# Fitting a nanobody to a loop-rich face of a metallohydrolase

A protein surface made largely of loops poses a mixed chemical problem. Exposed rings and small aliphatic groups need cover, while backbone groups and charges need partners to replace the water they lose. The target here, a metallohydrolase from Pseudomonadota, offers such a surface to a 112-residue nanobody. All structures and outcomes below come from computation, and none from measured binding.

Target sequence: MQQLFPDLWQTAAQYPFGPAVTTHAYLWLRADGNVLFYNTGLAAELDAIERLGGVAWQYLSHRDEVAPSLADIRRRFGARLCCHALEAPFAGRISPVDVAFDAAHTPLANLDVIPTPGHTPGSTCYRIRSAHGPTYLFTGDTLFPDGAGWGTYVAAAQRDTLRQSLALLRDPAPDVVLSSAARDPDGYRRLTGPDWQRVLDEAIDSLR

Starting nanobody: EVQLVESGGGLVQAGGSLRLSCVASGIIDSFKGAAWYRQPPGNERDWVATILDDKLYYADSVKGRFTVSRDNAKNTLYLQMNSLEPEDTATYYCWDMIENIWGQGTLVTVSS

The predicted pose of the binder on its target:
């Protein structure tokens, strides 16, 4: 694992689609229990997560993050598995889903859940107002680093849905965007507010 | 509704060849991002090969033996498998990244 901020750690990359695409998970450290965003199948990363205090809640952004390690994380840490209700049947094949939500809400202090359908029906973003100052936005596969720019992956029939979902992410502007998959070795980007508005405008326009 | 259907699997002796096909029904963006996976009996699904923006990527275990190609006119993705080994025995799946859909799979058995 690599520390990105005092309260945020990144797992080592995986390459489930080959070398052009990285996947990462993120551990948000909290006094009342840590949150893991996305998933990792790497046993060495679970050992590192244990040394950082384990996982109280695991939040999936969508069904492509489902893997046998969901059961391992639950067994090892007692983590509560959380995802959108439309993604829950896929995760439930591997590990019980403790929370299946269907609307935007704030389940924990400084954690906003933002359904952003498009890539999958229950695709979800998560926004964190860190006590250390930065706003983190976990975009799953809704919007991701793609070389020097940004990418989306969505069926033609769902382009309008994704455009509406991206508009939900406009304010407040994040300081850091962290995707599940990326066409980038780092999997995240640091931004300024004006940069974020341009990124969203370009992504929304590309889906017309 | 878009569906993916794999075909071309079967029983082959070690050193043999097979060509798998993945045919898309309905409207699809020509497999601009697509992949082949395989699931050996009793094991997890493993990545085999990817086509992404005209670039090809292969797992180390299949490099030089397997080739991905596509025919956009037929909405078909291919996996040419040469010099097959018993460890290549698996159910092979295609996946389309844009539509986020999987085929039902085709079984390949390589006998020693």
């Amino acid at each position: 694992m690599q520390q990105l901020f005092p309260d945020l750690w990144q797992t080592a990359a995986q390459y489930p689609f080959g070398p052009a695409v990285t996947t990462h998970a993120y551990l948000w450290l909290r006094a009342d229990g840590n949150v893991l965003f996305y998933n990792t199948g790497l046993a060495a990363e679970l050992d590192a997560i244990e040394r950082l205090g384990g996982v109280a809640w695991q939040y999936l952004s969508h069904r492509d993050e489902v893997a046998p390690s969901l059961a391992d994380i639950r067994r090892r840490f007692g983590a509560r598995l959380c995802c959108h209700a439309l993604e829950a049947p896929f995760a439930g094949r591997i590990s019980p889903v403790d929370v299946a939500f269907d609307a935007a809400h704030t389940p924990l202090a400084n954690l906003d859940v933002i359904p952003t359908p498009g890539h999958t029906p229950g695709s979800t973003c998560y926004r964190i107002r860190s006590a250390h100052g930065p706003t983190y936005l976990f975009t799953g596969d809704t919007l991701f680093p793609d070389g020097a720019g940004w990418g989306t992956y969505v069926a033609a029939a769902q382009r309008d849905t994704l455009r509406q979902s991206l508009a939900l992410l406009r304010d407040p502007a994040p300081d850091v965007v962290l995707s599940s998959a990326a066409r980038d070795p780092d999997g995240y980007r640091r931004l300024t507010g004006p940069d974020w508005q341009r990124v969203l405008d370009e992504a929304i326009d590309s889906l017309r | 509704e878009v569906q993916l259907v794999e075909s071309g699997g079967g029983l082959v002796q070690a050193g043999g060849s097979l060509r798998l096909s993945c045919v898309a029904s309905g409207i699809i963006d020509s497999f601009k991002g697509a992949a082949w996976y395989r699931q050996p009996p009793g094991n997890e699904r493993d990545w085999v090969a990817t086509i992404l923006d005209d670039k090809l990527y292969y797992a180390d275990s299949v490099k030089g033996r397997f080739t991905v190609s596509r025919d956009n006119a037929k909405n078909t993705l291919y996996l040419q498998m040469n010099s097959l080994e018993p460890e290549d025995t698996a159910t092979y799946y295609c996946w389309d990244m844009i539509e986020n859909i999987w085929g039902q799979g085709t079984l390949v058995t390589v006998s020693s």

Numbering runs sequentially along each chain, without an antibody scheme. At the start, the nanobody's Y37, W47 and T50 hydrogen-bond to the backbone of target P16 and F17, and its W47 and W95 pack against F17. Each candidate is made by mutating the best nanobody so far, the current lead.

## Around target F17 and P19

The first candidate changes D to T at position 29, Y to I at 57 and N to G at 100. For binding to the target, this is predicted to be very harmful. In the lead, D29 forms a salt bridge with target R159, Y57 covers target P19 and A20, and N100 grazes target D64, H119 and T120. The variant cannot be placed reliably, so the cause remains open, and the starting design stays.

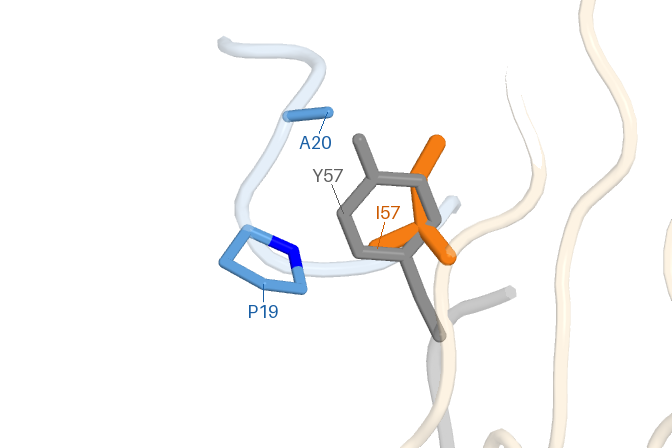
Y to I at position 57 beside target P19 and A20, with the old side chain gray, the new one orange and target residues blue. These views use one predicted model apiece and draw its polar contacts as dashes; some don't hold up in repeat predictions, and the text doesn't count them.

With G to F at position 33 and M to R at 97, the nanobody is predicted to bind more tightly than the current lead. G33 has no steady contact, whereas F33 packs against target F17, V21 and Y153. R97 replaces methionine's glancing contacts with packing on target F17 and salt bridges to target D64 and D141. Added nonpolar cover and charge pairing could each contribute. Both mutations carry forward.

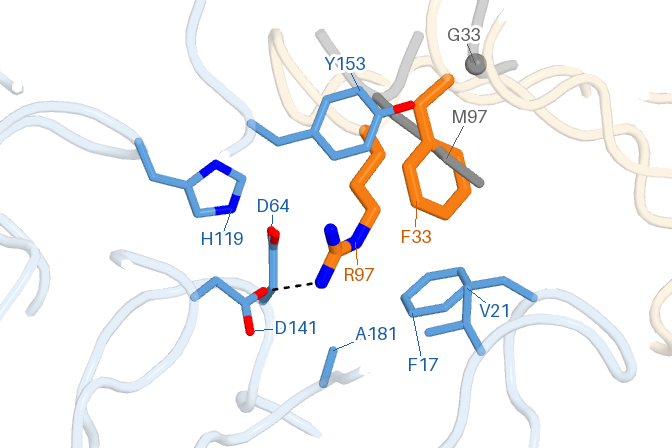
G to F at position 33 and M to R at 97, near target F17, V21, D64, D141 and Y153.

In terms of predicted binding, Y to Q at position 57 with R to Q at 97 is a long step backward. The pair removes the ring lying on target P19 and the charge facing target D64 and D141. Either loss might matter, but no dependable pose emerges, and the lead is kept.

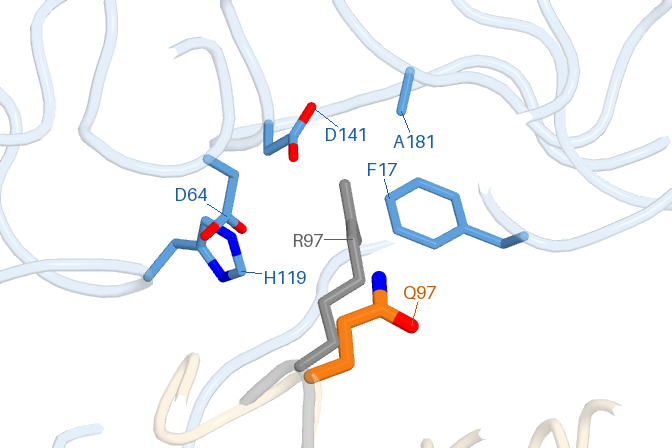
R to Q at position 97, laid onto the earlier design's pose near target F17, D64 and D141.

## The CDR1 and CDR3 contacts

Swap E to Y at position 99, and the nanobody ends up a weaker binder in the model. The lead's E99 only brushes target A155, while tyrosine packs against it. The closer contact does not explain the decline, and the mutation is dropped.

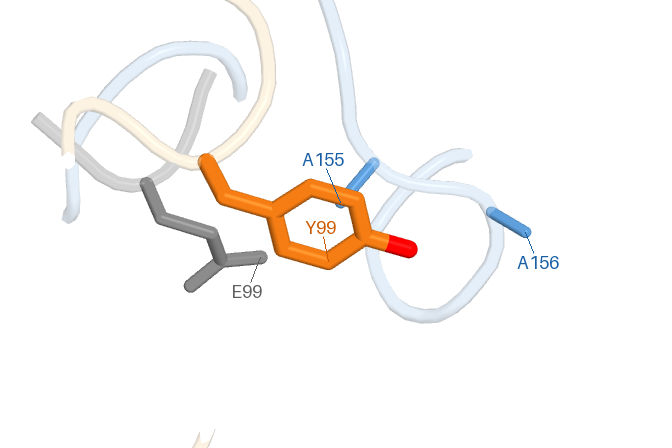
E to Y at position 99, beside target A155 and A156.

Following D to W at position 29, the target is expected to be bound less well. In this lead, D29 no longer has a steady partner, and tryptophan finds none either. Contacts offer no explanation, and D29 stays.

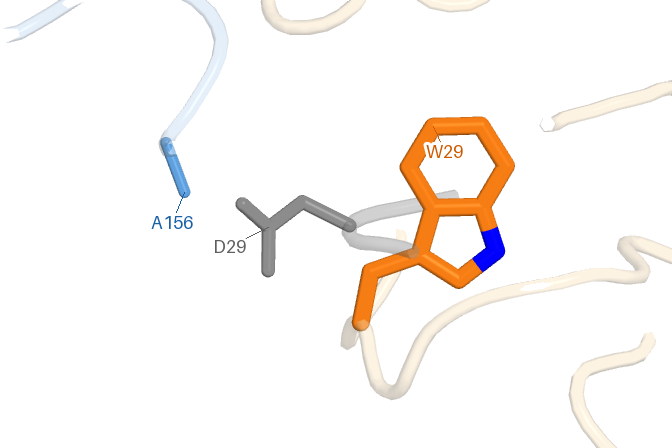
D to W at position 29, near target A156.

Changing D to N at position 29, Y to L at 57 and I to M at 98 is predicted to harm binding severely. The lead's D29 has no steady contact, but its Y57 rests on target P19 and A20, and its I98 on target Y153. Leucine and methionine remain nonpolar yet may fit those surfaces poorly. With no trustworthy pose, that is conjecture, and the set is discarded.

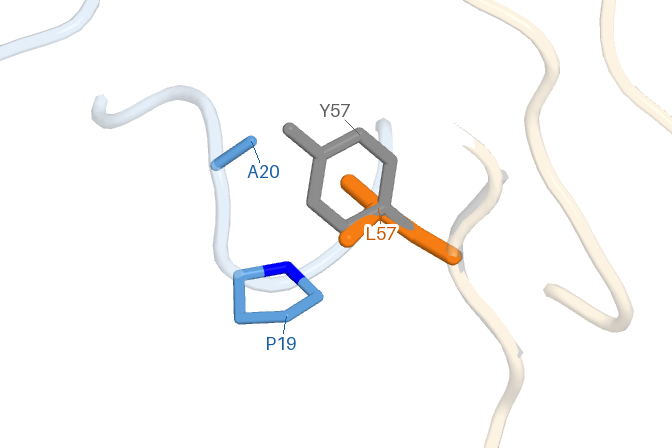
Y to L at position 57, laid onto the earlier design's pose beside target P19 and A20.

The variant with F to L at position 33 and R to Y at 97 is predicted to bind far less tightly. It gives up both the ring against target F17, V21 and Y153 and the salt bridges to target D64 and D141. Its placement is uncertain and the two effects cannot be separated, so the lead stands.

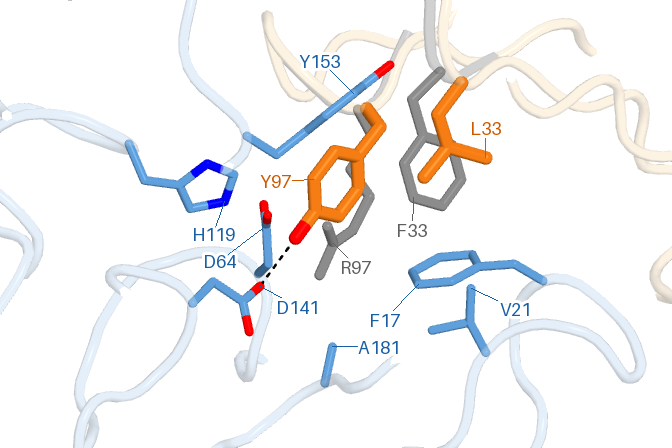
F to L at position 33 and R to Y at 97, near target F17, V21, D64, D141 and Y153.

## CDR2 and its surroundings

In terms of computed binding, L to T at position 56 is an improvement, and it joins the lead. Neither side chain touches the target steadily, so contacts do not account for the gain. An indirect effect on the shape of CDR2 is possible.

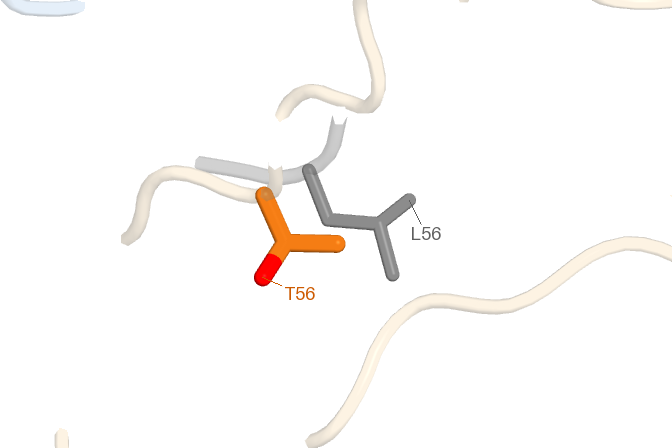
L to T at position 56, with no target residue close enough to be drawn.

Swap L to P at position 52, and the modelled binder becomes much weaker, with no reliable pose. The lead's L52 packs against target R183. Proline shortens that reach, removes a backbone hydrogen-bond donor and restricts the chain, any of which could unsettle CDR2. Leucine is retained.

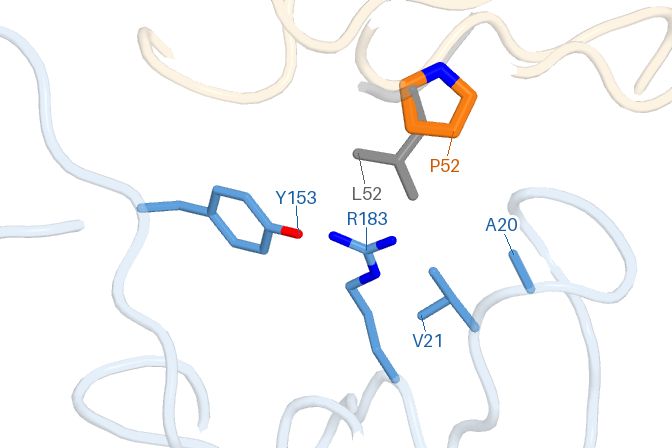
L to P at position 52, laid onto the earlier design's pose near target Y153 and R183.

## The patch at target D64 and the flank at Y153

Following R to N at position 97, E to Y at 99 and N to V at 100, the target is predicted to be bound better, and this candidate becomes the lead. N97 gives up arginine's packing on target F17 and Y153 and its remaining salt bridge to target D141, keeping only light contacts. Y99 packs on target A155, as E99 does in the preceding lead. V100 trades a hydrogen bond to target D64 for packing against target R63, D64 and T120.

Elsewhere, the nanobody's D29 gains a hydrogen bond to the backbone of target A156, its L52 reaches target Y153, and its I98 meets target V154. The interface seems to settle differently as a whole, and no single mutation can be credited. Y99, unfavorable alone in an earlier lead, is at least tolerated here.

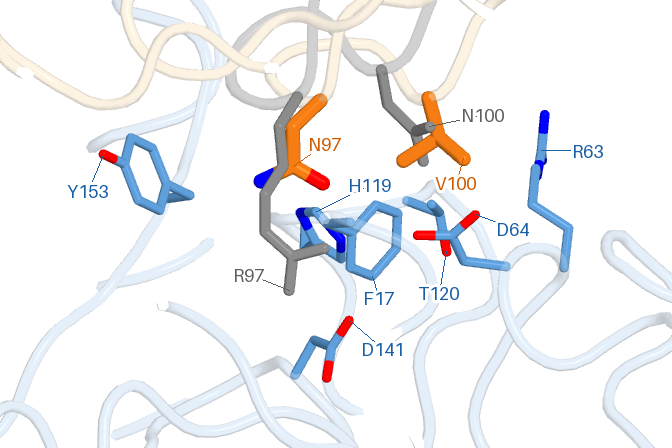
R to N at position 97 and N to V at 100, near target R63, D64, T120, D141 and Y153.

For binding, D to M at position 29, D to W at 53 and V to E at 100 are together predicted to be very damaging. They remove the aspartate that bonds to target A156 and the one that engages target Y153 and R183, while putting a negative charge where valine meets target D64. No credible pose shows which matters most, and none is kept.

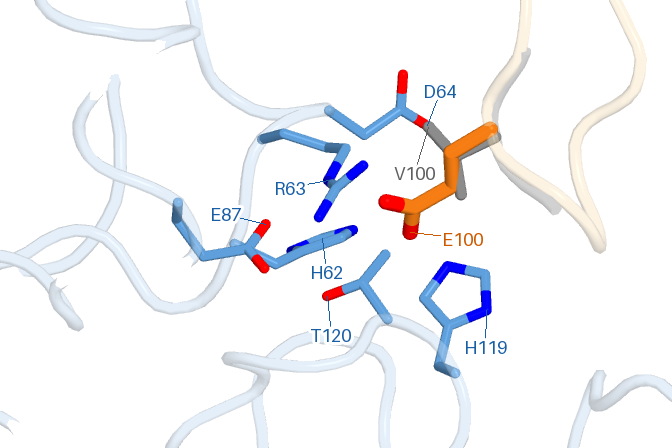
V to E at position 100, laid onto the earlier design's pose near target R63, D64 and T120.

With F to Y at position 33, T to F at 50 and D to W at 53, the nanobody is expected to bind far less tightly. Larger side chains may crowd the region around target F17 and Y153. They also sacrifice the lead's T50 hydrogen bond to the target F17 backbone and its D53 salt bridge. The pose is unresolved, and the lead is unchanged.

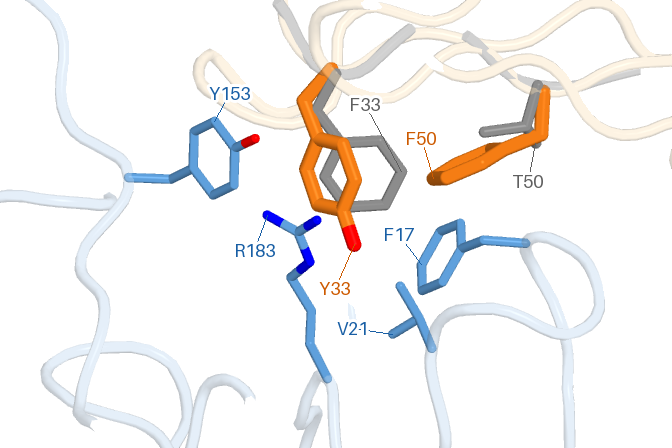
F to Y at position 33 and T to F at 50, laid onto the earlier design's pose near target F17, V21, Y153 and R183.

## The edges at target A20, R183 and T120

In terms of predicted binding, Y to Q at position 57 with Y to M at 99 is a large setback. Q57 still packs on target P19 and A20 and adds a hydrogen bond to the A20 backbone. M99, however, leaves target A155 and merely skims target R63, H119 and T120. The nanobody's L52 and I98 also lose target Y153 and V154, respectively. This loosening may outweigh the new bond, and both tyrosines stay.

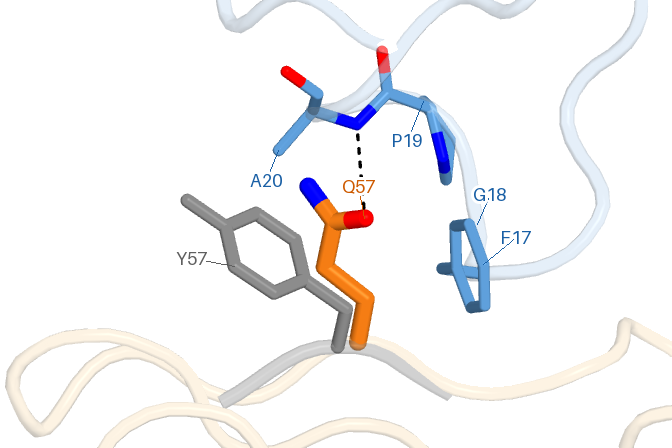
Y to Q at position 57, beside target F17, G18, P19 and A20.

Swap D to G at position 53, and the result is a far weaker binder by prediction, with no dependable placement. The lead's aspartate hydrogen-bonds to target Y153 and pairs with target R183. This lone change suggests that those interactions anchor CDR2, although glycine's flexibility could also contribute. D53 remains.

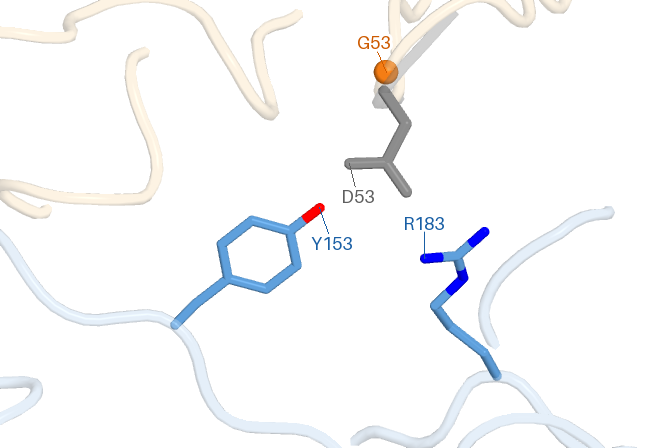
D to G at position 53, laid onto the earlier design's pose near target Y153 and R183.

Following Y to Q at position 57 and V to T at 100, the target is predicted to be bound much less well. Q57 again keeps its packing and bonds to the target A20 backbone. T100 still packs on target R63 and D64 but loses T120, and both it and the nanobody's N97 now hydrogen-bond to D64. These bonds may not repay the cost of stripping water from polar groups. The candidate is set aside.

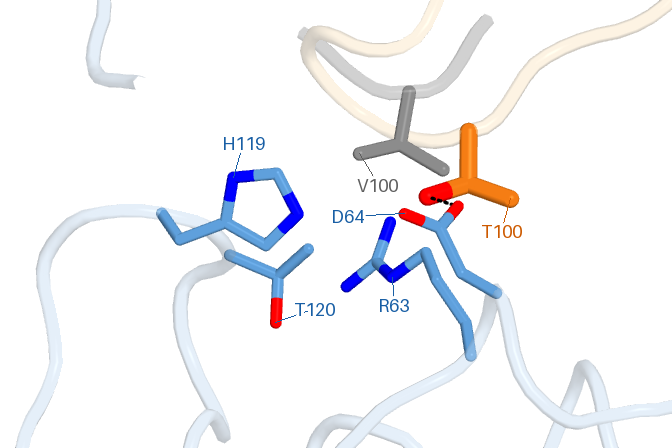
V to T at position 100, beside target R63, D64, H119 and T120.

## What this target wants

The best design overall combines F33, T56, N97, Y99 and V100. Its modelled interface is confident, and its predicted binding is far better than that of the starting nanobody.

Final nanobody: EVQLVESGGGLVQAGGSLRLSCVASGIIDSFKFAAWYRQPPGNERDWVATILDDKTYYADSVKGRFTVSRDNAKNTLYLQMNSLEPEDTATYYCWDNIYVIWGQGTLVTVSS

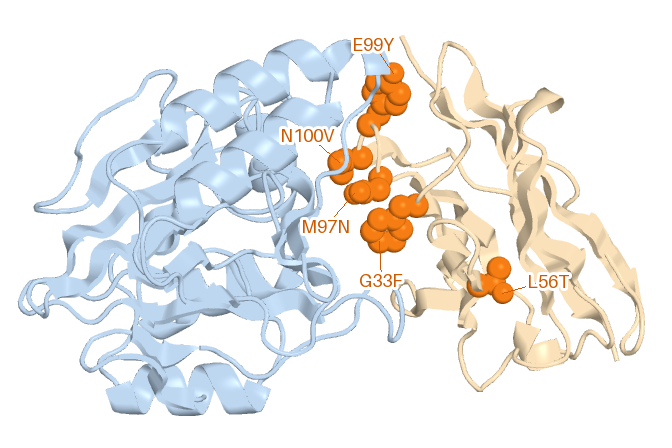
The final complex, with the target pale blue, the nanobody pale orange and side chains that differ from the start as orange spheres.

The predictions favor aromatic cover for target F17, supplied by the nanobody's F33, W47 and W95, with its Y37 and T50 bonding to the target backbone. In CDR2 they favor leucine at 52 and aspartate at 53 against target Y153 and R183, and threonine over leucine at 56. Tyrosine at 57 appears preferred over target P19 and A20: every candidate replacing it fares far worse, although each carries other mutations too.

In CDR3, the favored combination packs I98 and Y99 against target V154 and A155, and V100 against target R63, D64 and T120. A positive charge at nanobody position 97 is not required in that setting, and the nanobody's D29 adds a bond to the target A156 backbone.

The predictions argue against proline at 52, glycine at 53 and tryptophan at 29. Less directly, they discourage bulky rings at 50 and 53, and trading the packing side chains at 57 and 100 for polar ones, even when new hydrogen bonds appear.